# Nanobody replacements against a WYL domain-containing protein

The nanobody covered a surface made mostly of β-strands on a WYL domain-containing protein from Deferribacterales. Aromatic and aliphatic side chains lay there among several acidic ones, and a neighbouring loop presented a phenylalanine. All structures here were predicted, and every verdict on binding was computed from them, with nothing measured.

Target sequence: MLLNLHERVRVGAVFDSSPKPVWFSLSGEKVVVKEICYRWKERSGSDIIHKYTVTDGFNVFELSFSAMDACWYLEAMDEGDGK

Starting nanobody: QVQLVESGGALVQPGGSLRLSCAASGFTLSNYNVRWYRQAPGKEREWVAAINRSGAYTTYEDSVKGRFTISRDDARNTVYLQMNSLKPEDTAVYYCAAKEFRFDSRGRLLNTYTHWGQGTQVTVSS

Co-folded model of the target and the binder:
Amino acid sequence: MLLNLHERVRVGAVFDSSPKPVWFSLSGEKVVVKEICYRWKERSGSDIIHKYTVTDGFNVFELSFSAMDACWYLEAMDEGDGK
Amino acid sequence: QVQLVESGGALVQPGGSLRLSCAASGFTLSNYNVRWYRQAPGKEREWVAAINRSGAYTTYEDSVKGRFTISRDDARNTVYLQMNSLKPEDTAVYYCAAKEFRFDSRGRLLNTYTHWGQGTQVTVSS
Repeated sequence: MLLNLHERVRVGAVFDSSPKPVWFSLSGEKVVVKEICYRWKERSGSDIIHKYTVTDGFNVFELSFSAMDACWYLEAMDEGDGK
Repeated sequence: QVQLVESGGALVQPGGSLRLSCAASGFTLSNYNVRWYRQAPGKEREWVAAINRSGAYTTYEDSVKGRFTISRDDARNTVYLQMNSLKPEDTAVYYCAAKEFRFDSRGRLLNTYTHWGQGTQVTVSS
């Protein structure tokens, strides 16, 4: 089941011309980004939101980075049927 | 028509071994992460093991680590659960599940759907 969220999340990222997430913290555990499946941008008012669909090899997550807030968010995740 | 079928469940003595199979028909399992679950009488279904699409990553519930091994054979469109050192508390109906992820044209995660098998009974008793 898909969970739609919008929760601030700590992300380790590599910055060049735009941020590239490498890991994020979920419930006190480090989730390593094995692959960025998709990336795109969205406009939210005057803000530019960087969006990422990522996988740790088992689960799929949607992350966002607000340029204006300089914050990362976990936007959606697969419930994973209890895992 | 899309189907997952588990097989290999049996009655076995404590300390014994079994290999369960999860065979897919009507779709190609190599594109899916596959999970094994089990449900004992009067209990909720619990996760047991998972394997990713490539087979490079596996993970296990703590109580089965070191005893159970999940593997895949994409040429046979099948995933296996090798169960060693079986205990009475492993008695359950075992289910495999293949999870499908749906994306929009930009890559936003829209939905997930799980294909379930019918289950196979494992009984560990002296």

Residues were numbered sequentially along each chain, without an antibody numbering scheme. In the starting model, the binder's CDR1 and CDR2 loops gathered around target F58, while CDR3 reached across target W40, V60 and D78. A script chose the replacements and applied them to the best design so far, called the parent sequence.

## Variant 1: K99N

Replacing K99 in the binder's CDR3 with asparagine was predicted to be strongly deleterious. The lysine had rested against target D78 and formed a salt bridge with it, whereas the variant could not be placed reliably on the target. Asparagine is shorter and uncharged, so it probably could not preserve that pairing.

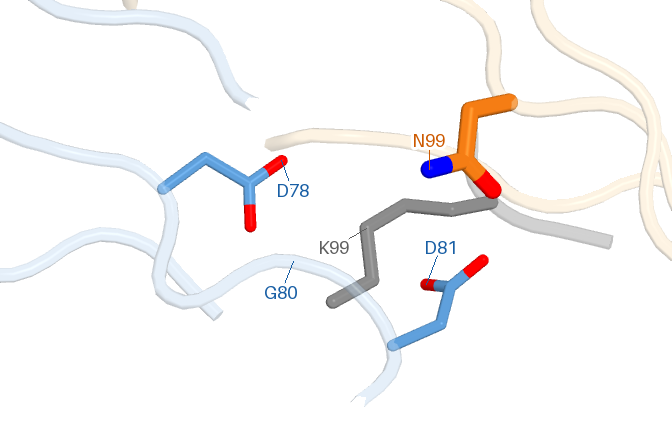
Binder K99N near target D78, G80 and D81, with the old side chain in gray, the new one in orange and target residues in blue. Here and below, any dashes link polar atoms that lie close in one sampled model; the text goes by what most predictions agree on, which may be fewer bonds.

## Variant 2: K99M

With methionine at the same position, computed binding went down sharply. No dependable binding arrangement emerged. Methionine keeps much of lysine's length and flexibility but cannot form a salt bridge with target D78. Together, the two replacements suggested that the positive charge mattered, and K99 was retained.

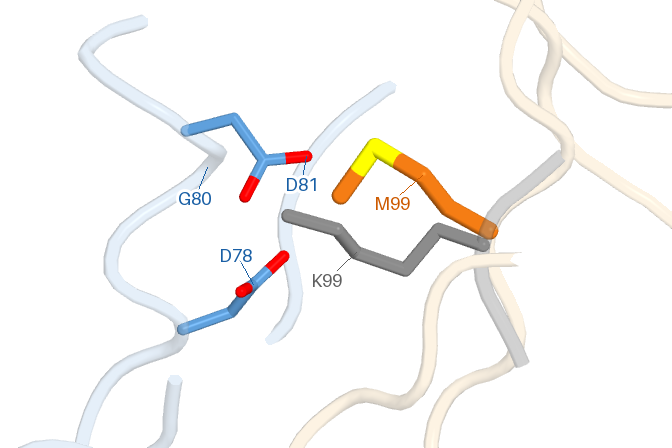
Binder K99M, overlaid on the parent's pose, beside target D78, G80 and D81.

## Variant 3: F101L

The CDR3 replacement F101L was predicted to be deleterious. The phenylalanine had lain against target V60 and D78, and with leucine the binder's position became uncertain. Leucine is also hydrophobic, so the site appeared to need the reach or flat face of the ring. The parent sequence stayed unchanged.

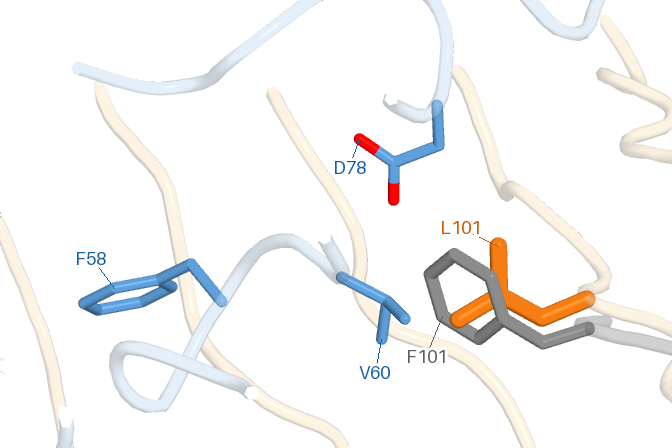
Binder F101L with target F58, V60 and D78.

## Variant 4: T112E

Computed binding went down when T112 in CDR3 became glutamate. The threonine had sat against target D78, and the variant gave no trustworthy arrangement from which to read new contacts. Repulsion between neighbouring carboxylates was a plausible cause. Threonine was kept.

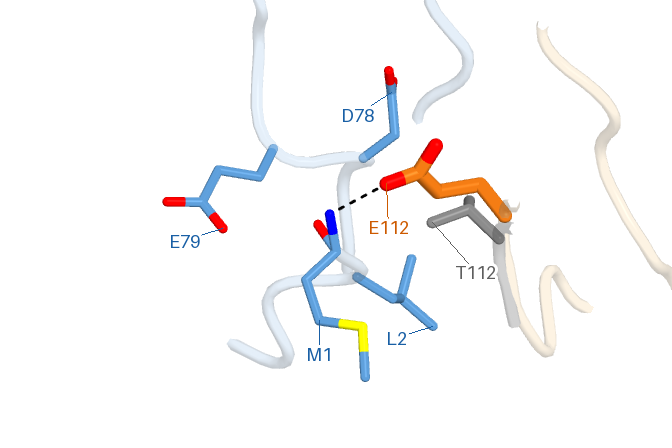
Binder T112E near target M1, L2, D78 and E79.

## Variant 5: Y57L

In CDR2, Y57L was predicted to be beneficial. Tyrosine had touched target K34 and F58, while leucine kept only the F58 contact. Binder framework residue Y37 also lost its packing against target D81. A compact hydrophobic side chain may have suited the target's F58 ring in this setting, but the contacts did not clearly explain the gain. This variant became the parent sequence.

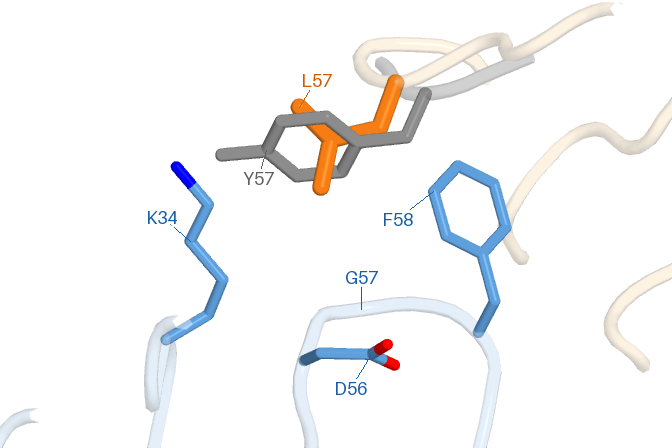
Binder Y57L beside target K34, D56, G57 and F58.

## Variant 6: R35L

Exchanging R35 in CDR1 for leucine lowered computed binding. In the parent, arginine had hydrogen-bonded to target N59 and the backbone of target F58, and had formed a salt bridge with target D81. Leucine made no lasting contact with the target, presumably because it lacked both the reach and the charged tip. A new contact between binder L57 and target G57 did not make up the difference, and R35 stayed.

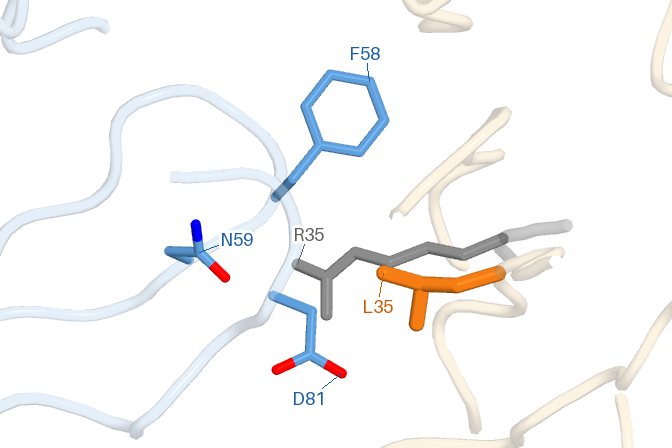
Binder R35L with target F58, N59 and D81.

## Variant 7: N33F and N52D

N33F in CDR1 and N52D in CDR2 were made together, and computed binding went up. Binder N33 had touched target F58 and hydrogen-bonded to the backbone of target G57 and F58. Phenylalanine gave up those bonds but packed against G57, F58 and V60 of the target. At binder position 52, the contact moved from target F58 to G57. Elsewhere, binder Y37 gained a hydrogen bond to target D81, and binder F101 gained packing against target D78.

Broader nonpolar coverage of the target loop was a reasonable explanation, although neither replacement was tested alone. Both entered the parent sequence.

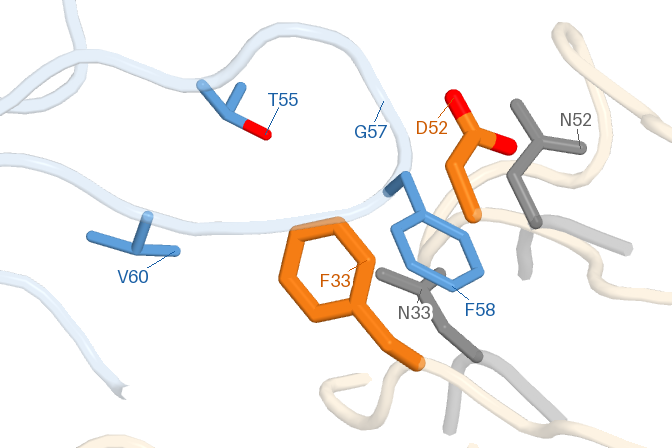
Binder N33F and N52D around target T55, G57, F58 and V60.

## Variant 8: L109G

Glycine in place of CDR3 residue L109 was predicted to be highly deleterious. The leucine side chain had nestled among target L2, V60 and A76, while its backbone hydrogen-bonded to target E62. The variant had no reliable placement. Removing the side chain probably left this hydrophobic patch uncovered and may also have loosened the loop, so far as could be inferred from the parent. L109 was retained.

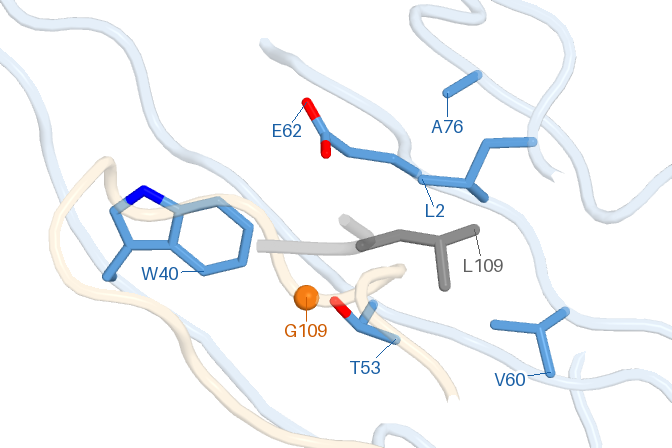
Binder L109G among target L2, W40, T53, V60, E62 and A76.

## Variant 9: L109R

Computed binding also fell steeply with L109R. Again, the prediction did not settle on a credible complex. Arginine has ample bulk, but its charged end is poorly suited to the nonpolar patch of target L2, V60 and A76, even with target E62 nearby. Both variants pointed to a need for a hydrophobic side chain here, and leucine stayed.

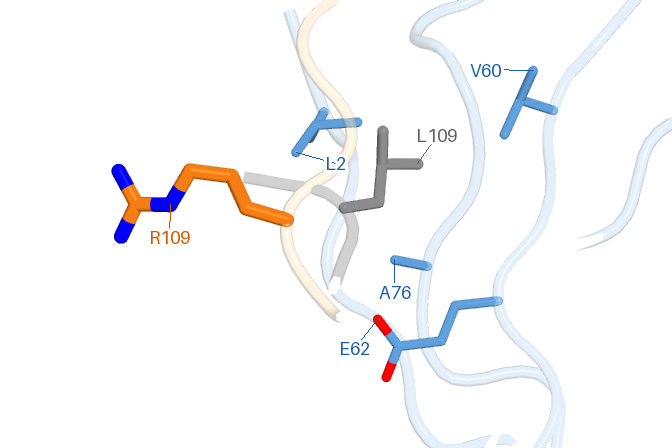
Binder L109R near target L2, V60, E62 and A76.

## Variant 10: D52G

The CDR2 replacement D52G was predicted to be deleterious. Aspartate had rested on target G57, which the new glycine only grazed. Because the target residue has no side chain, close packing may have depended on the binder supplying one. Added flexibility in CDR2 was another possible cost. The parent sequence kept D52.

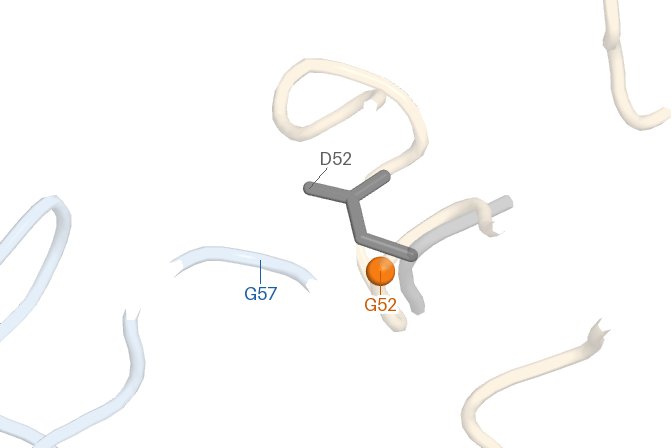
Binder D52G opposite target G57.

## Variant 11: T114R

T114R, near the end of CDR3, was predicted to be neutral. Threonine had made no consistent contact, whereas arginine formed salt bridges with target D78 and D81. Meanwhile, binder K99 lost its packing against target D78 and gained a hydrogen bond to target N59. The arginine may have competed for an acidic patch that the binder already served, rearranging contacts without a net gain. It was not carried forward.

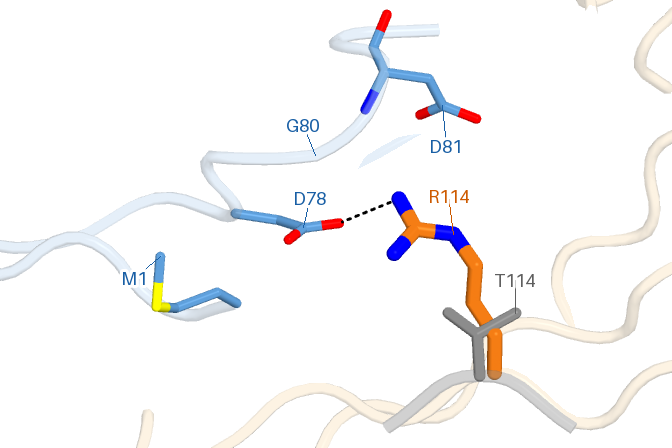
Binder T114R with target M1, D78, G80 and D81.

## Variant 12: L57Y

Returning CDR2 position 57 to tyrosine raised computed binding. Leucine and tyrosine both touched target K34 and G57, and the new contacts appeared elsewhere. Binder R45, in the framework, hydrogen-bonded to the backbone of target D81, and binder T114 also gained a hydrogen bond to that residue.

The opposite replacement had been favored before N33F and N52D were introduced, so the preference at position 57 seemed to depend on its surroundings. A small shift in how the binder sat was possible, but the local contacts did not explain the reversal. This variant became the parent sequence.

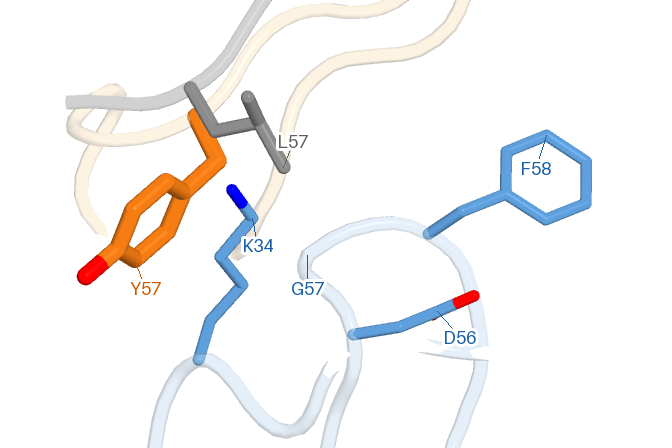
Binder L57Y beside target K34, D56, G57 and F58.

## Variant 13: R106W

Computed binding was essentially unchanged by R106W in CDR3. Arginine had lain against target W40 and formed a salt bridge with target E42, while tryptophan kept only the W40 contact. The salt bridge between binder R53 and target E35 also disappeared. Aromatic packing may have offset these losses, or the charge pairs may have contributed little. R106 remained in the parent sequence.

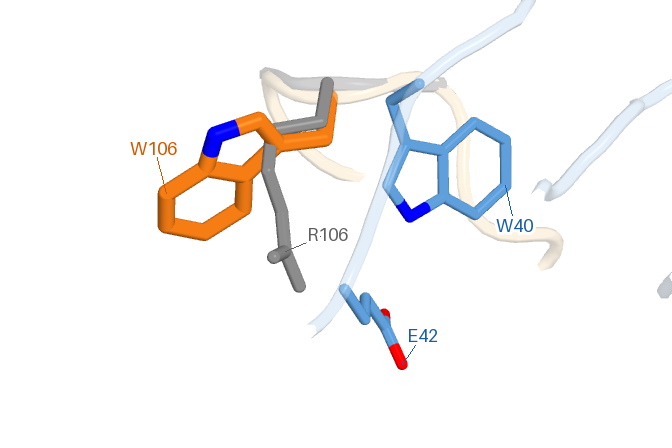
Binder R106W with target W40 and E42.

## Variant 14: G107W and R108Q

The adjacent CDR3 replacements G107W and R108Q were together predicted to be strongly deleterious. The backbone of binder G107 had hydrogen-bonded to target T53. Binder R108 had packed against target W40 and paired with target E42 and E62, despite the nearby positive charge of target K51.

The variant could not be positioned with confidence. Tryptophan might have crowded a close backbone approach, and glutamine could not supply the salt bridges, but their effects could not be separated. Neither was kept.

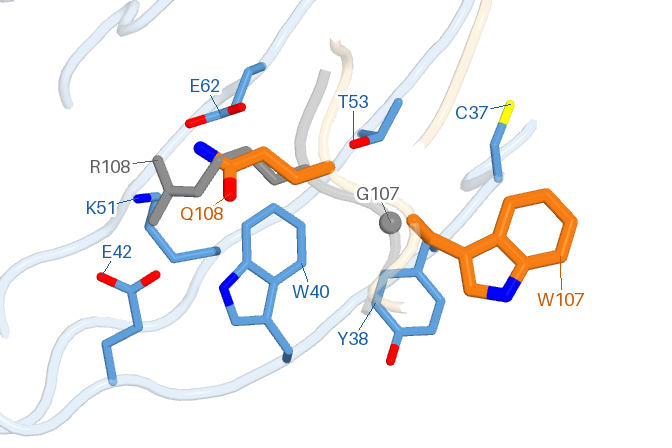
Binder G107W and R108Q near target Y38, W40, E42, K51, T53 and E62.

## Variant 15: F101L

When F101L was repeated in the parent sequence carrying F33 and D52, computed binding dropped sharply. The CDR3 phenylalanine had by then been touching target N59 as well as V60 and D78, and leucine again left the binding arrangement unresolved. A predicted loss in both backgrounds strengthened the inference that this site favored a broad aromatic side chain. F101 was retained.

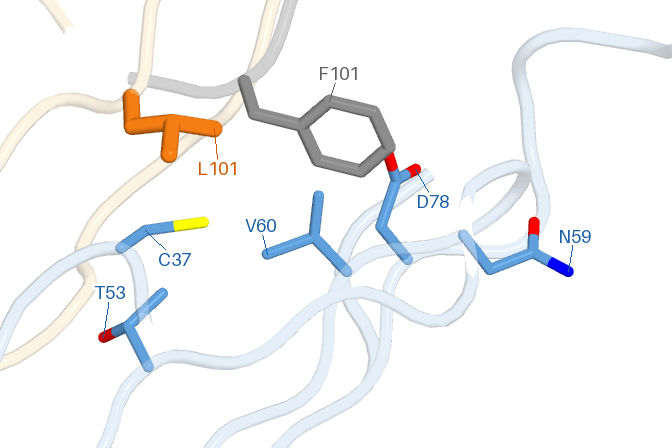
Binder F101L among target C37, T53, N59, V60 and D78.

## Variant 16: F33N and L109I

Combining F33N in CDR1 with L109I in CDR3 was predicted to be highly deleterious. Asparagine restored the hydrogen bonds to the backbone of target G57 and F58 but lost the ring's packing there and on target V60. Isoleucine still touched target L2 and V60, exchanged target A76 for F61, and lacked the backbone hydrogen bond to target E62.

Contacts also shifted around target F58, where binder Y57 and T59 took over packing from binder R35 and W47. Binder R35 gained a hydrogen bond to target N59, and binder R45 lost its bond to target D81. Either the missing ring or isoleucine's different branching could have contributed to the predicted loss. The parent sequence was unchanged.

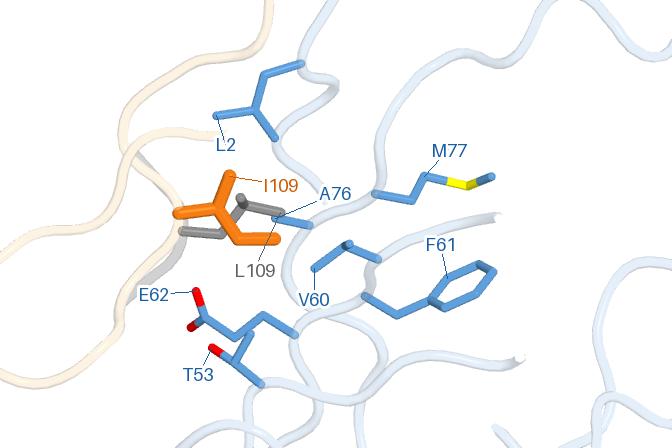
Binder L109I with target L2, V60, F61, E62 and A76.

## Variant 17: D52S and N111G

D52S in CDR2 and N111G in CDR3 were jointly predicted to be neutral. Serine preserved the contact with target G57, and binder position 111 only brushed target L2 before and after. The shifts around target F58, N59 and D81 seen in the preceding variant recurred, which suggested that they alone had not caused its large decline. Position 52 seemed to need a small side chain more than a negative charge, although the accompanying replacement left this uncertain. Neither replacement was adopted.

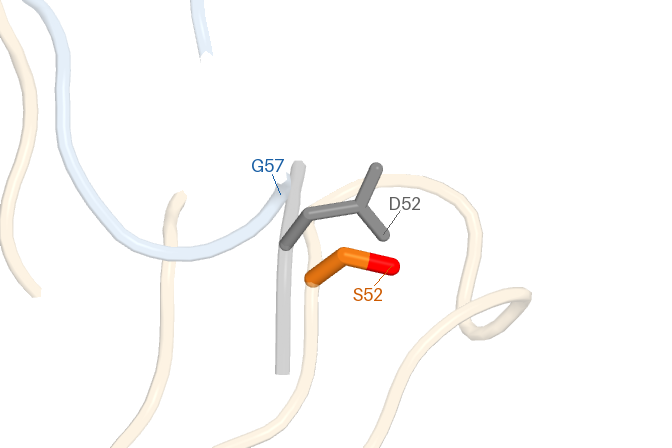
Binder D52S opposite target G57.

## The final design

The best design overall was variant 12. It differed from the start only by N33F and N52D, since position 57 had returned to tyrosine. Its computed binding was far above that of the starting nanobody, and its interface was predicted with confidence.

Final nanobody: QVQLVESGGALVQPGGSLRLSCAASGFTLSNYFVRWYRQAPGKEREWVAAIDRSGAYTTYEDSVKGRFTISRDDARNTVYLQMNSLKPEDTAVYYCAAKEFRFDSRGRLLNTYTHWGQGTQVTVSS

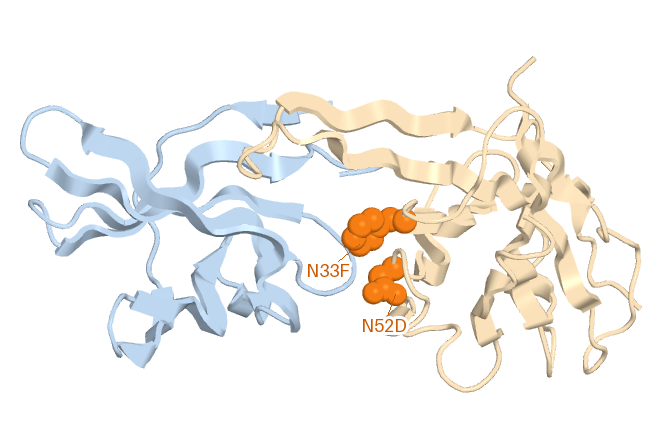
The whole final complex, with the target in pale blue, the binder in pale orange and the changed side chains, F33 and D52, as orange spheres.

## What the predictions favored

The predictions favored a hydrophobic centre around target V60, supplied by binder F33, F101, F103 and L109. Phenylalanine was preferred to leucine at 101, and leucine to glycine or arginine at 109. F33 was favored together with D52, where a small side chain could meet target G57. In that setting, tyrosine was preferred to leucine at binder position 57.

Around this centre, the favored designs met the target's acids with positive side chains. Binder K99 paired with target D78 and D81, binder R35 with target D81, and binder R108 with target E42 and E62. The evidence was most direct for K99 and R35, since R108 was changed only alongside G107, whose backbone bonded to target T53. Binder position 106 tolerated tryptophan, and extra salt bridges from position 114 brought no predicted gain.

The binder changes to avoid, by these predictions, were removing the charge at 35 or 99, placing an acid at 112 beside target D78, losing the ring at 101, cutting 52 or 109 back to glycine, and putting arginine at 109. G107W with R108Q, and F33N with L109I, were strongly disfavored as pairs.